Mutating a minibinder against an iron transport ATP-binding protein

A site built from β-strands and neighboring helices poses a double chemical problem: its backbone needs hydrogen-bond partners, while its nonpolar side chains need cover from water. Here that site belonged to an iron complex transport system ATP-binding protein from the Terrabacteria group, and its partner was a 66-residue minibinder. All structures and binding changes below came from computation, not experiment.

Target sequence: MELARNMAFVAQHSHAGRLTVFDAVLLGRRPHINFSPTDKDYRLVEKSMARMGIHDLAVRYVDELSGGEFQKVILARALAQDASILLLDEPTNNLDPHNQYEVMRAVREVIDADQISAIAVLHDLNLAVRFCDTFVLLKEGTVYAHGGIETITPETLHAVYGINADVIEHKGHKVVVTL

Starting binder: MERNPVIPPDSGRRVELTPEDVDDDNELLAEEELEVPLGDFLVRLNIQYLEDDEGRFYRVTVRIIR

Backbone model:
């Protein structure tokens, strides 16, 4: 389908089975492979692995990886699709704070470098304000607010999340601070 | 130009993001559409508010329209 070639989807619960990292990333080319992979398919796999910083893991099995390394493999698989839009359904779920930051940093760098656009569902407000440009806030079945960082205020945070928080700037980055 | 829209959860409610229409038996409580620019594309978000055995949740279906 033409839409599938324009969007790459990273589901909340991804499974890779017992594959090498290289073969797991190659699965992202499956919709584009008629009989066997081409030189283009292999180039895109290698590029996607390099973008996510996992090229050196290529011959390892995915079941041997840390959670953060595994998530980078899943993201590289999505990048190998060579789509213009990336859909990320809770891409840092179940990762420790270090890996959450590293995954989002890697994704942001790829998006900026390759002129890819992305839509993400994120539950961590500080990851969202750190790495994202625009926000869609939902409440009681409707779009409560849509816009840039200006939509993230103590008032909207209280209305949507029920928290008392400030939004401050620290070292050039926005930070949500619960009170 | 907008990049990387985020859909934070409604007070901790689940949000499903999908590129495809989902036809299931969940009860539809509300539905809204939002068109957003995303890079060189115009994208339609179809936001469904649904209820299943675990409670209420959102499903956001993403479609490229331009």
């Amino acid at each position: 389908m033409e839409l599938a070639r324009n969007m790459a989807f990273v589901a909340q619960h991804s499974h890779a089975g017992r594959l090498t990292v290289f073969d797991a990333v190659l699965l992202g080319r499956r919709p584009h492979i008629n009989f066997s992979p081409t030189d283009k398919d292999y180039r895109l796999v290698e590029k996607s692995m390099a973008r996510m910083g996992i090229h050196d893991l290529a011959v390892r099995y995915v079941d041997e990886l840390s959670g953060g390394e595994f998530q980078k493999v899943i993201l590289a698989r999505a990048l190998a699709q060579d789509a213009s839009i990336l859909l990320l359904d809770e891409p840092t779920n179940n990762l420790d704070p270090h890996n959450q930051y590293e995954v989002m940093r890697a994704v942001r760098e790829v998006i900026d470098a390759d002129q890819i656009s992305a839509i993400a569902v994120l539950h961590d407000l500080n990851l969202a304000v750190r790495f994202c440009d625009t926000f869609v806030l939902l409440k009681e079945g409707t779009v409560y607010a849509h816009g840039g960082i200006e939509t993230i205020t103590p008032e909207t945070l209280h209305a949507v999340y029920g928290i008392n928080a400030d939004v401050i700037e620290h070292k050039g980055h926005k930070v949500v601070v619960t009170l | 130009m907008e990049r990387n829209p985020v859909i934070p959860p409604d007070s901790g409610r689940r949000v499903e993001l999908t590129p495809e229409d989902v036809d299931d038996d969940n009860e539809l409580l509300a539905e809204e559409e939002l068109e957003v620019p995303l890079g060189d594309f115009l994208v339609r978000l179809n936001i469904q508010y649904l209820e299943d055995d675990e409670g209420r949740f959102y499903r956001v279906t993403v479609r490229i329209i331009r």

Each mutant was built from, and compared with, the best design so far, called the incumbent. Mutated positions always belong to the binder.

1. The first mutant, V to Q at position 6 and Y to F at position 58, left predicted binding about the same. V6 had packed against target L122, A128, C132 and F135, whereas Q6 found no stable partner in a shifted pose. F58 stayed against target L138 but, lacking a hydroxyl, lost its hydrogen bonds. The starting design remained the incumbent.

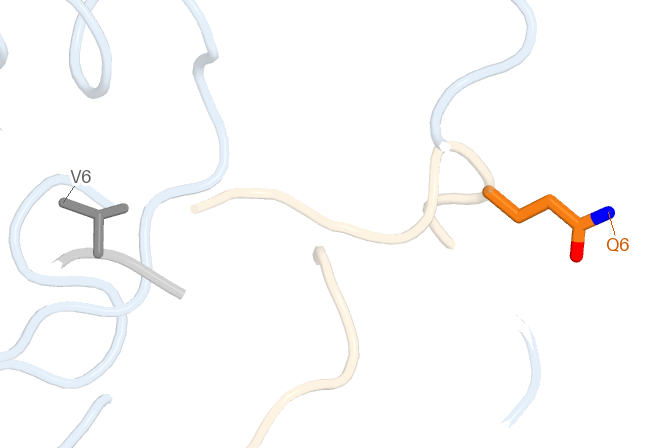
V to Q at position 6, with the old binder overlaid on the new pose and no target residue near enough to draw; close-ups show old side chains gray, new ones orange and target residues blue. In every panel, a dashed line is a polar contact in that particular model; the text counts only contacts that most of the models share.

2. Changing I to V at position 7 and F to M at position 41 was computed to be neutral. V7 preserved the backbone hydrogen bond to target A120 and the packing on L138, while M41 covered target S84 and I85 as the ring had. Neither conservative mutation was kept.

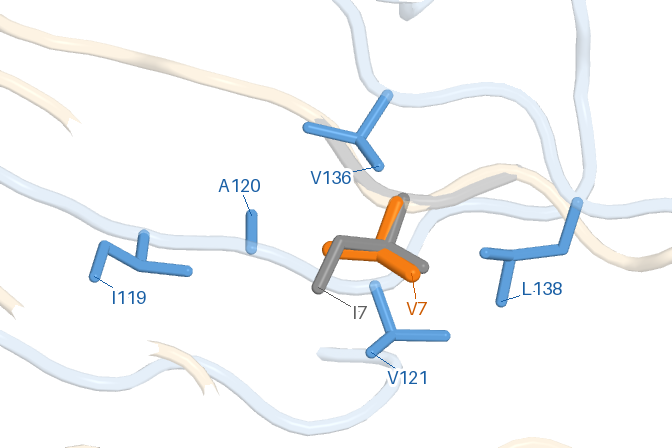
I to V at position 7, with target I119, A120, V121, V136 and L138.

3. With L to S at position 34 and V to A at position 36, predicted binding was far weaker. In the binder's third strand, L34 had covered target V136 and H146, and V36 had also met H146. Shrinking both plausibly removed needed nonpolar cover, but the rejected mutant could not be placed reliably on the target.

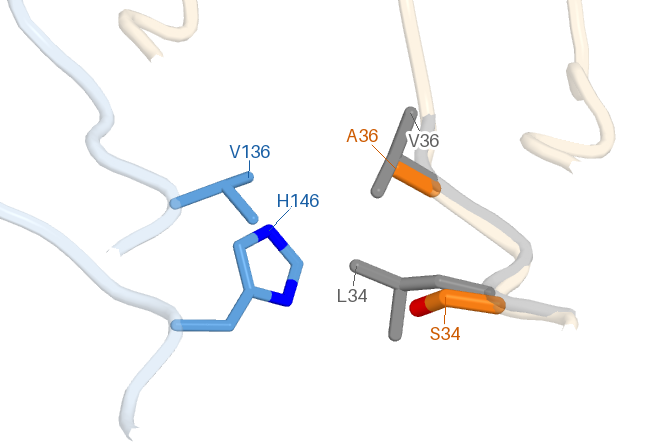
L to S at position 34 and V to A at position 36, with target V136 and H146.

4. R to M at position 3, with I to F at position 64, was expected to leave affinity unchanged. Either loop residue at position 3 only grazed the target, and F64 met the same target N6, M7 and I85 as I64. The incumbent stayed.

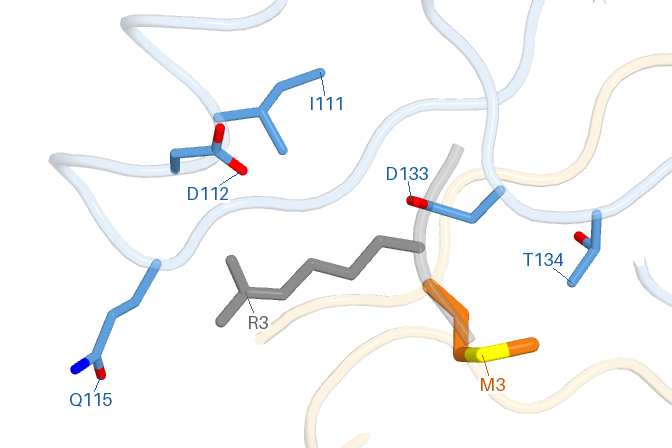
R to M at position 3, with target I111, D112, Q115, D133 and T134.

5. The predicted effect of E to D at position 2 and V to L at position 6 was negligible. The shorter D2 drew back from target T134, and L6 lost valine's packing and its backbone bonds to target T134 and V136. The contacts did not explain why this cost so little. Neither mutation was kept.

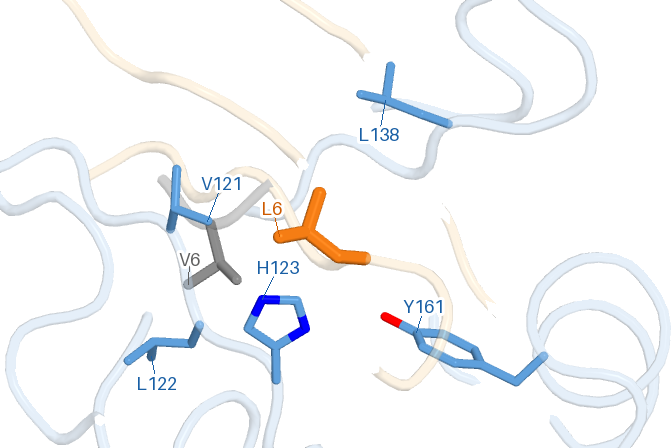
V to L at position 6, the old binder overlaid on the new pose, with target V121, L122, H123, L138 and Y161.

6. Predicted binding was stronger after S to Q at position 11 and F to H at position 41. Q11 traded serine's hydrogen bonds to the backbone of target V160 for packing on Y161. H41 still lay against target I85 and added a hydrogen bond to S84, which phenylalanine's ring cannot form. Either change could have helped, and this mutant became the incumbent.

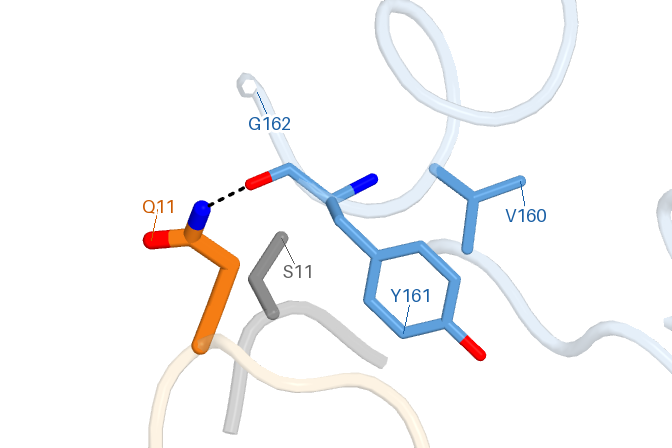
S to Q at position 11, with target V160, Y161 and G162.

7. L to I at position 38 and Y to R at position 49 were together expected to reduce affinity. L38 had spanned target I85, S117 and I119, but the β-branched I38 reached only I119. R49 kept target G141 and lost E140, forming no salt bridge with it. Thinner packing may explain the result, and the mutant was dropped.

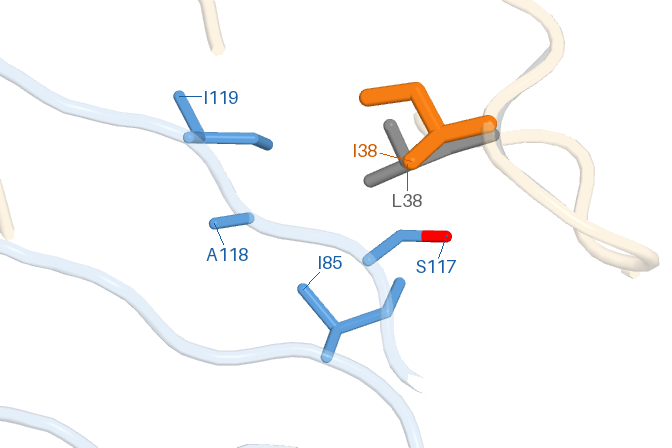
L to I at position 38, with target I85, S117, A118 and I119.

8. P to F at position 8 and Y to H at position 58 made little predicted difference. P8 had only brushed the target in this incumbent, whereas F8 packed against target L125, A128, F135 and L137 and bonded to the V136 backbone. H58 lost the hydrogen bond to target E140. Despite the richer packing, the incumbent stayed.

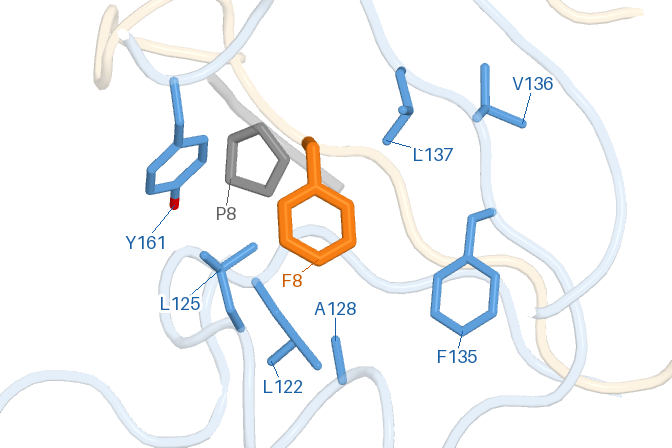
P to F at position 8, with target L122, L125, A128, F135, V136, L137 and Y161.

9. The mutant carrying D to T at position 10 and L to F at position 34 was expected to be a weaker binder. D10 had no stable partner here, and T10 gained little. F34 added target V143 to leucine's contacts, but binder P5 and Q11 lost their packing on target I119 and Y161. The bulkier ring may have disturbed the fit, and both mutations were discarded.

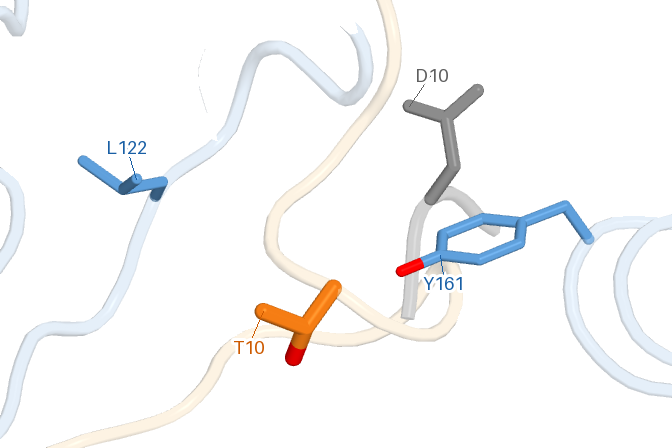
D to T at position 10, the old binder overlaid on the new pose, with target L122 and Y161.

10. M to F at position 1, paired with V to F at position 6, was computed to be unfavorable. F1 kept target I111 but lost I116. V6 had rested on target A120, whereas F6 only skimmed L122, V136 and L138. Neither ring appeared to find a pocket, and the incumbent held.

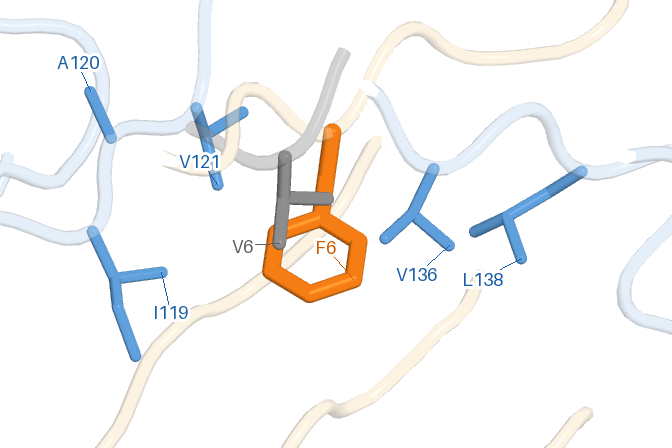
V to F at position 6, with target I119, A120, V121, V136 and L138.

11. N to F at position 4 and Y to E at position 49 were jointly expected to enhance affinity. N4 had offered just a backbone bond to target D133. F4 kept it and settled among target M104, V107, I111, A120 and F131, a nonpolar pocket suited to an aromatic ring. E49 gave up packing on target E140 but hydrogen-bonded to the G141 backbone. Both passed into the new incumbent, their separate contributions unknown.

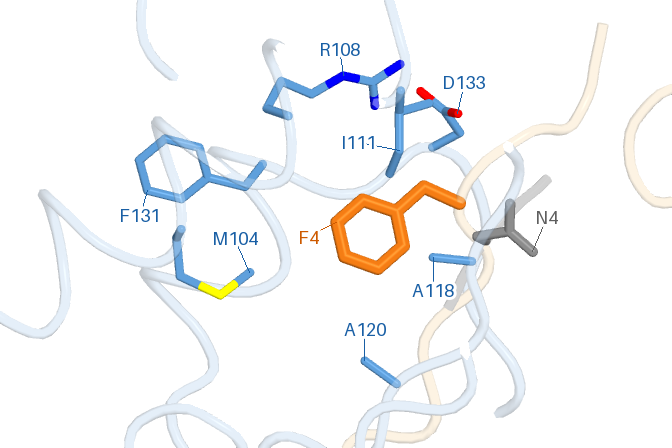
N to F at position 4, with target M104, R108, I111, A118, A120, F131 and D133.

12. Predicted binding held level with V to A at position 6 and P to D at position 19. A6 shed most of valine's packing but retained the backbone bonds to target T134 and V136. D19 exchanged target F9 for M7 while staying on L87. Neither mutation was carried forward.

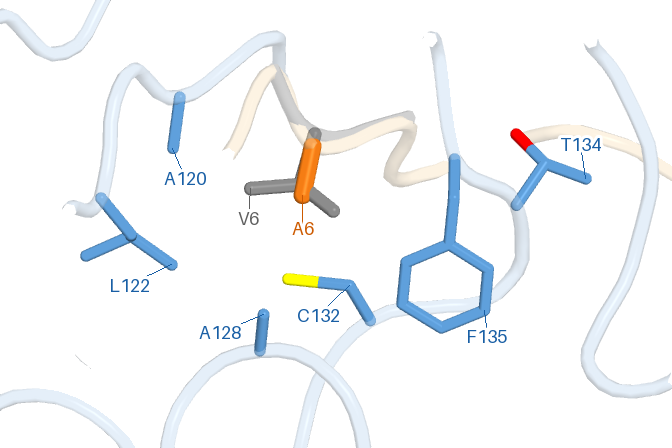
V to A at position 6, with target A120, L122, A128, C132, T134 and F135.

13. For F to R at position 4 and L to F at position 38, the predicted effect was strongly negative. R4 lay outside the pocket, against target T134, V136 and H146, and binder P5 lost its backbone bond to target A120. F38 lost target I85, as I38 had. A displaced first strand, poorer packing at position 38, or both could have been responsible. The mutant was rejected.

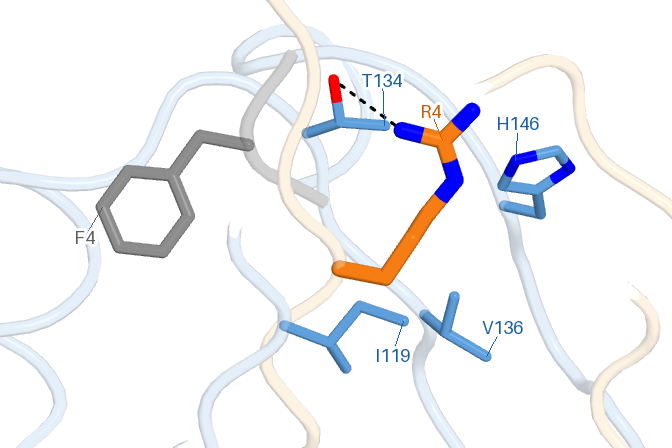
F to R at position 4, the old binder overlaid on the new pose, with target I119, T134, V136 and H146.

14. Changing P to L at both positions 5 and 8 was computed to be favorable. L5 added a backbone bond to target A118 and packed on I119, T134 and V136. L8 left target L125 and Y161, kept L137, gained L122 and A128, and bonded to the backbones of V136 and L138. Proline lacks an amide hydrogen, so replacing it probably allowed fuller strand pairing. This mutant became the incumbent.

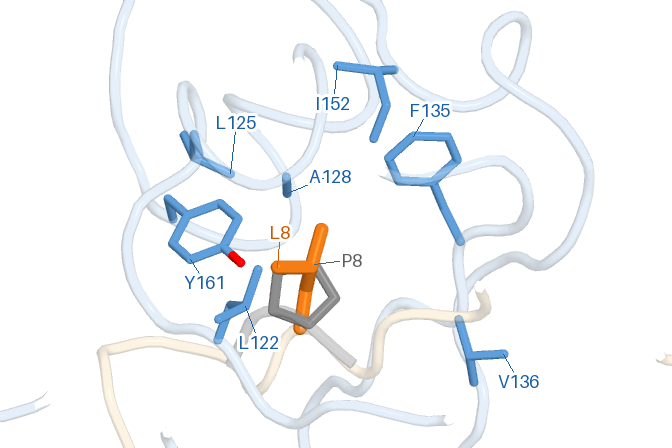
P to L at position 8, with target L122, L125, A128, F135, V136, I152 and Y161.

15. R to M at position 13 and E to L at position 16 had no clear predicted effect. Before and after, these positions merely grazed target H123 and D89, respectively, so the nonpolar replacements probably had little to bury. The incumbent was retained.

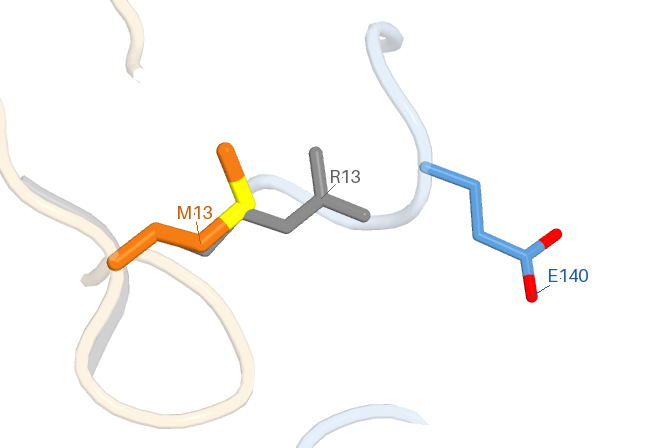
R to M at position 13, with target E140.

16. The mutant with V to M at position 15 and Y to V at position 58 was expected to bind about as well as the incumbent. The longer M15 reached target L138 as well as V121, while V58 nearly lost touch with L138 and gave up the hydrogen bonds to E140 and G141. Gain and loss may have canceled, and neither mutation was kept.

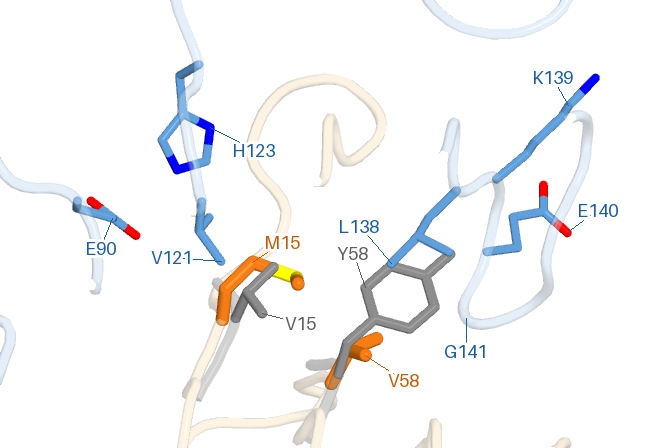
V to M at position 15 and Y to V at position 58, with target E90, V121, H123, L138, K139, E140 and G141.

17. F to D at position 4, with E to Y at position 49, left predicted affinity essentially unchanged. D4 gave up most of the pocket but formed a salt bridge with target R108 and a hydrogen bond to the D133 backbone, despite sitting near that residue's like charge. Y49 regained target E140. These contacts may have compensated for the lost ring, but the incumbent stayed.

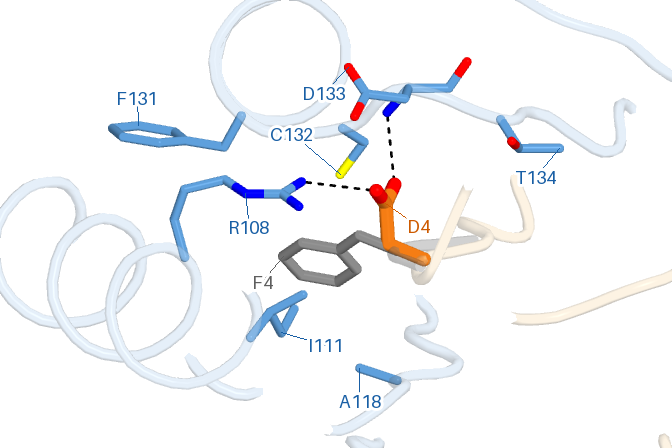
F to D at position 4, with target R108, I111, A118, F131, C132, D133 and T134.

18. E to N at position 2 and L to E at position 8 were computed to be neutral. N2 stayed against target D133. E8 lost packing on target L122 and A128 but hydrogen-bonded to Y161 and preserved the backbone bonds to V136 and L138, suggesting that position 8 tolerated varied side chains. Neither mutation was adopted.

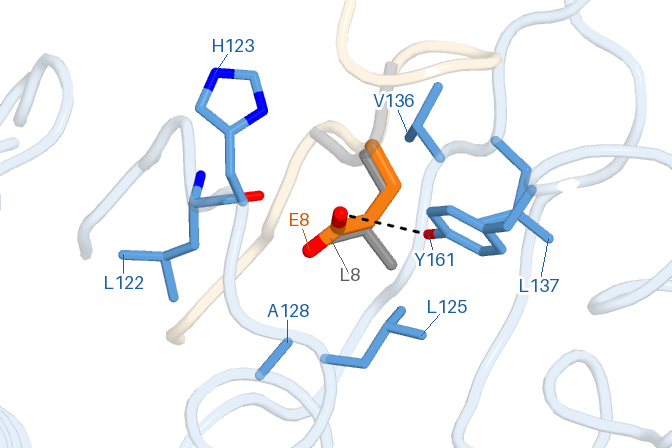
L to E at position 8, with target L122, H123, L125, A128, V136, L137 and Y161.

The best design overall was mutant 14, which carried F4, L5, L8, Q11, H41 and E49. Its interface was modelled with confidence, and its predicted binding was far stronger than that of the starting design.

Final binder: MERFLVILPDQGRRVELTPEDVDDDNELLAEEELEVPLGDHLVRLNIQELEDDEGRFYRVTVRIIR

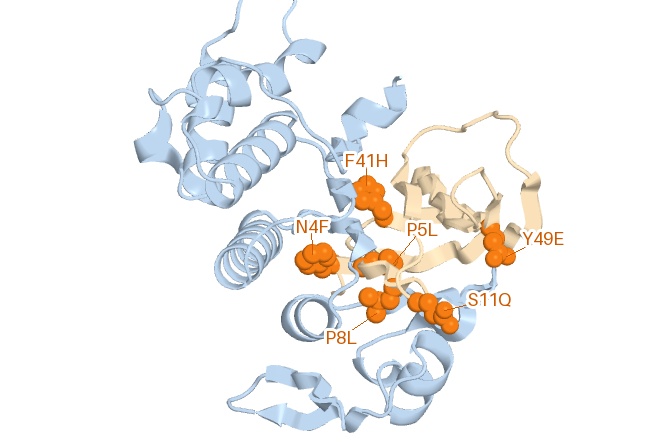
The final complex, with the target pale blue, the binder pale orange and side chains that differ from the start as orange spheres.

The predictions favored a binder whose first strand, around positions 4 to 8, paired its backbone with target A118 to L122 and D133 to L138, with leucines rather than prolines at 5 and 8. Position 4 suited a phenylalanine in the pocket by target M104 and F131, although aspartate reaching R108 was a comparable option. Across the rest of the face, the favored design had leucines at 34 and 38 covering target V136 and I119, histidine at 41 bonding to target S84, and glutamate at 49 beside target G141. Positions 6, 8 and 58 tolerated several side chains.

The predictions disfavored mutants that shrank positions 34 and 36 together, replaced L34 or L38, placed arginine at 4 or 49, or put phenylalanine at 1 and 6. Because mutations always came in pairs, these preferences applied most securely to the combinations tried.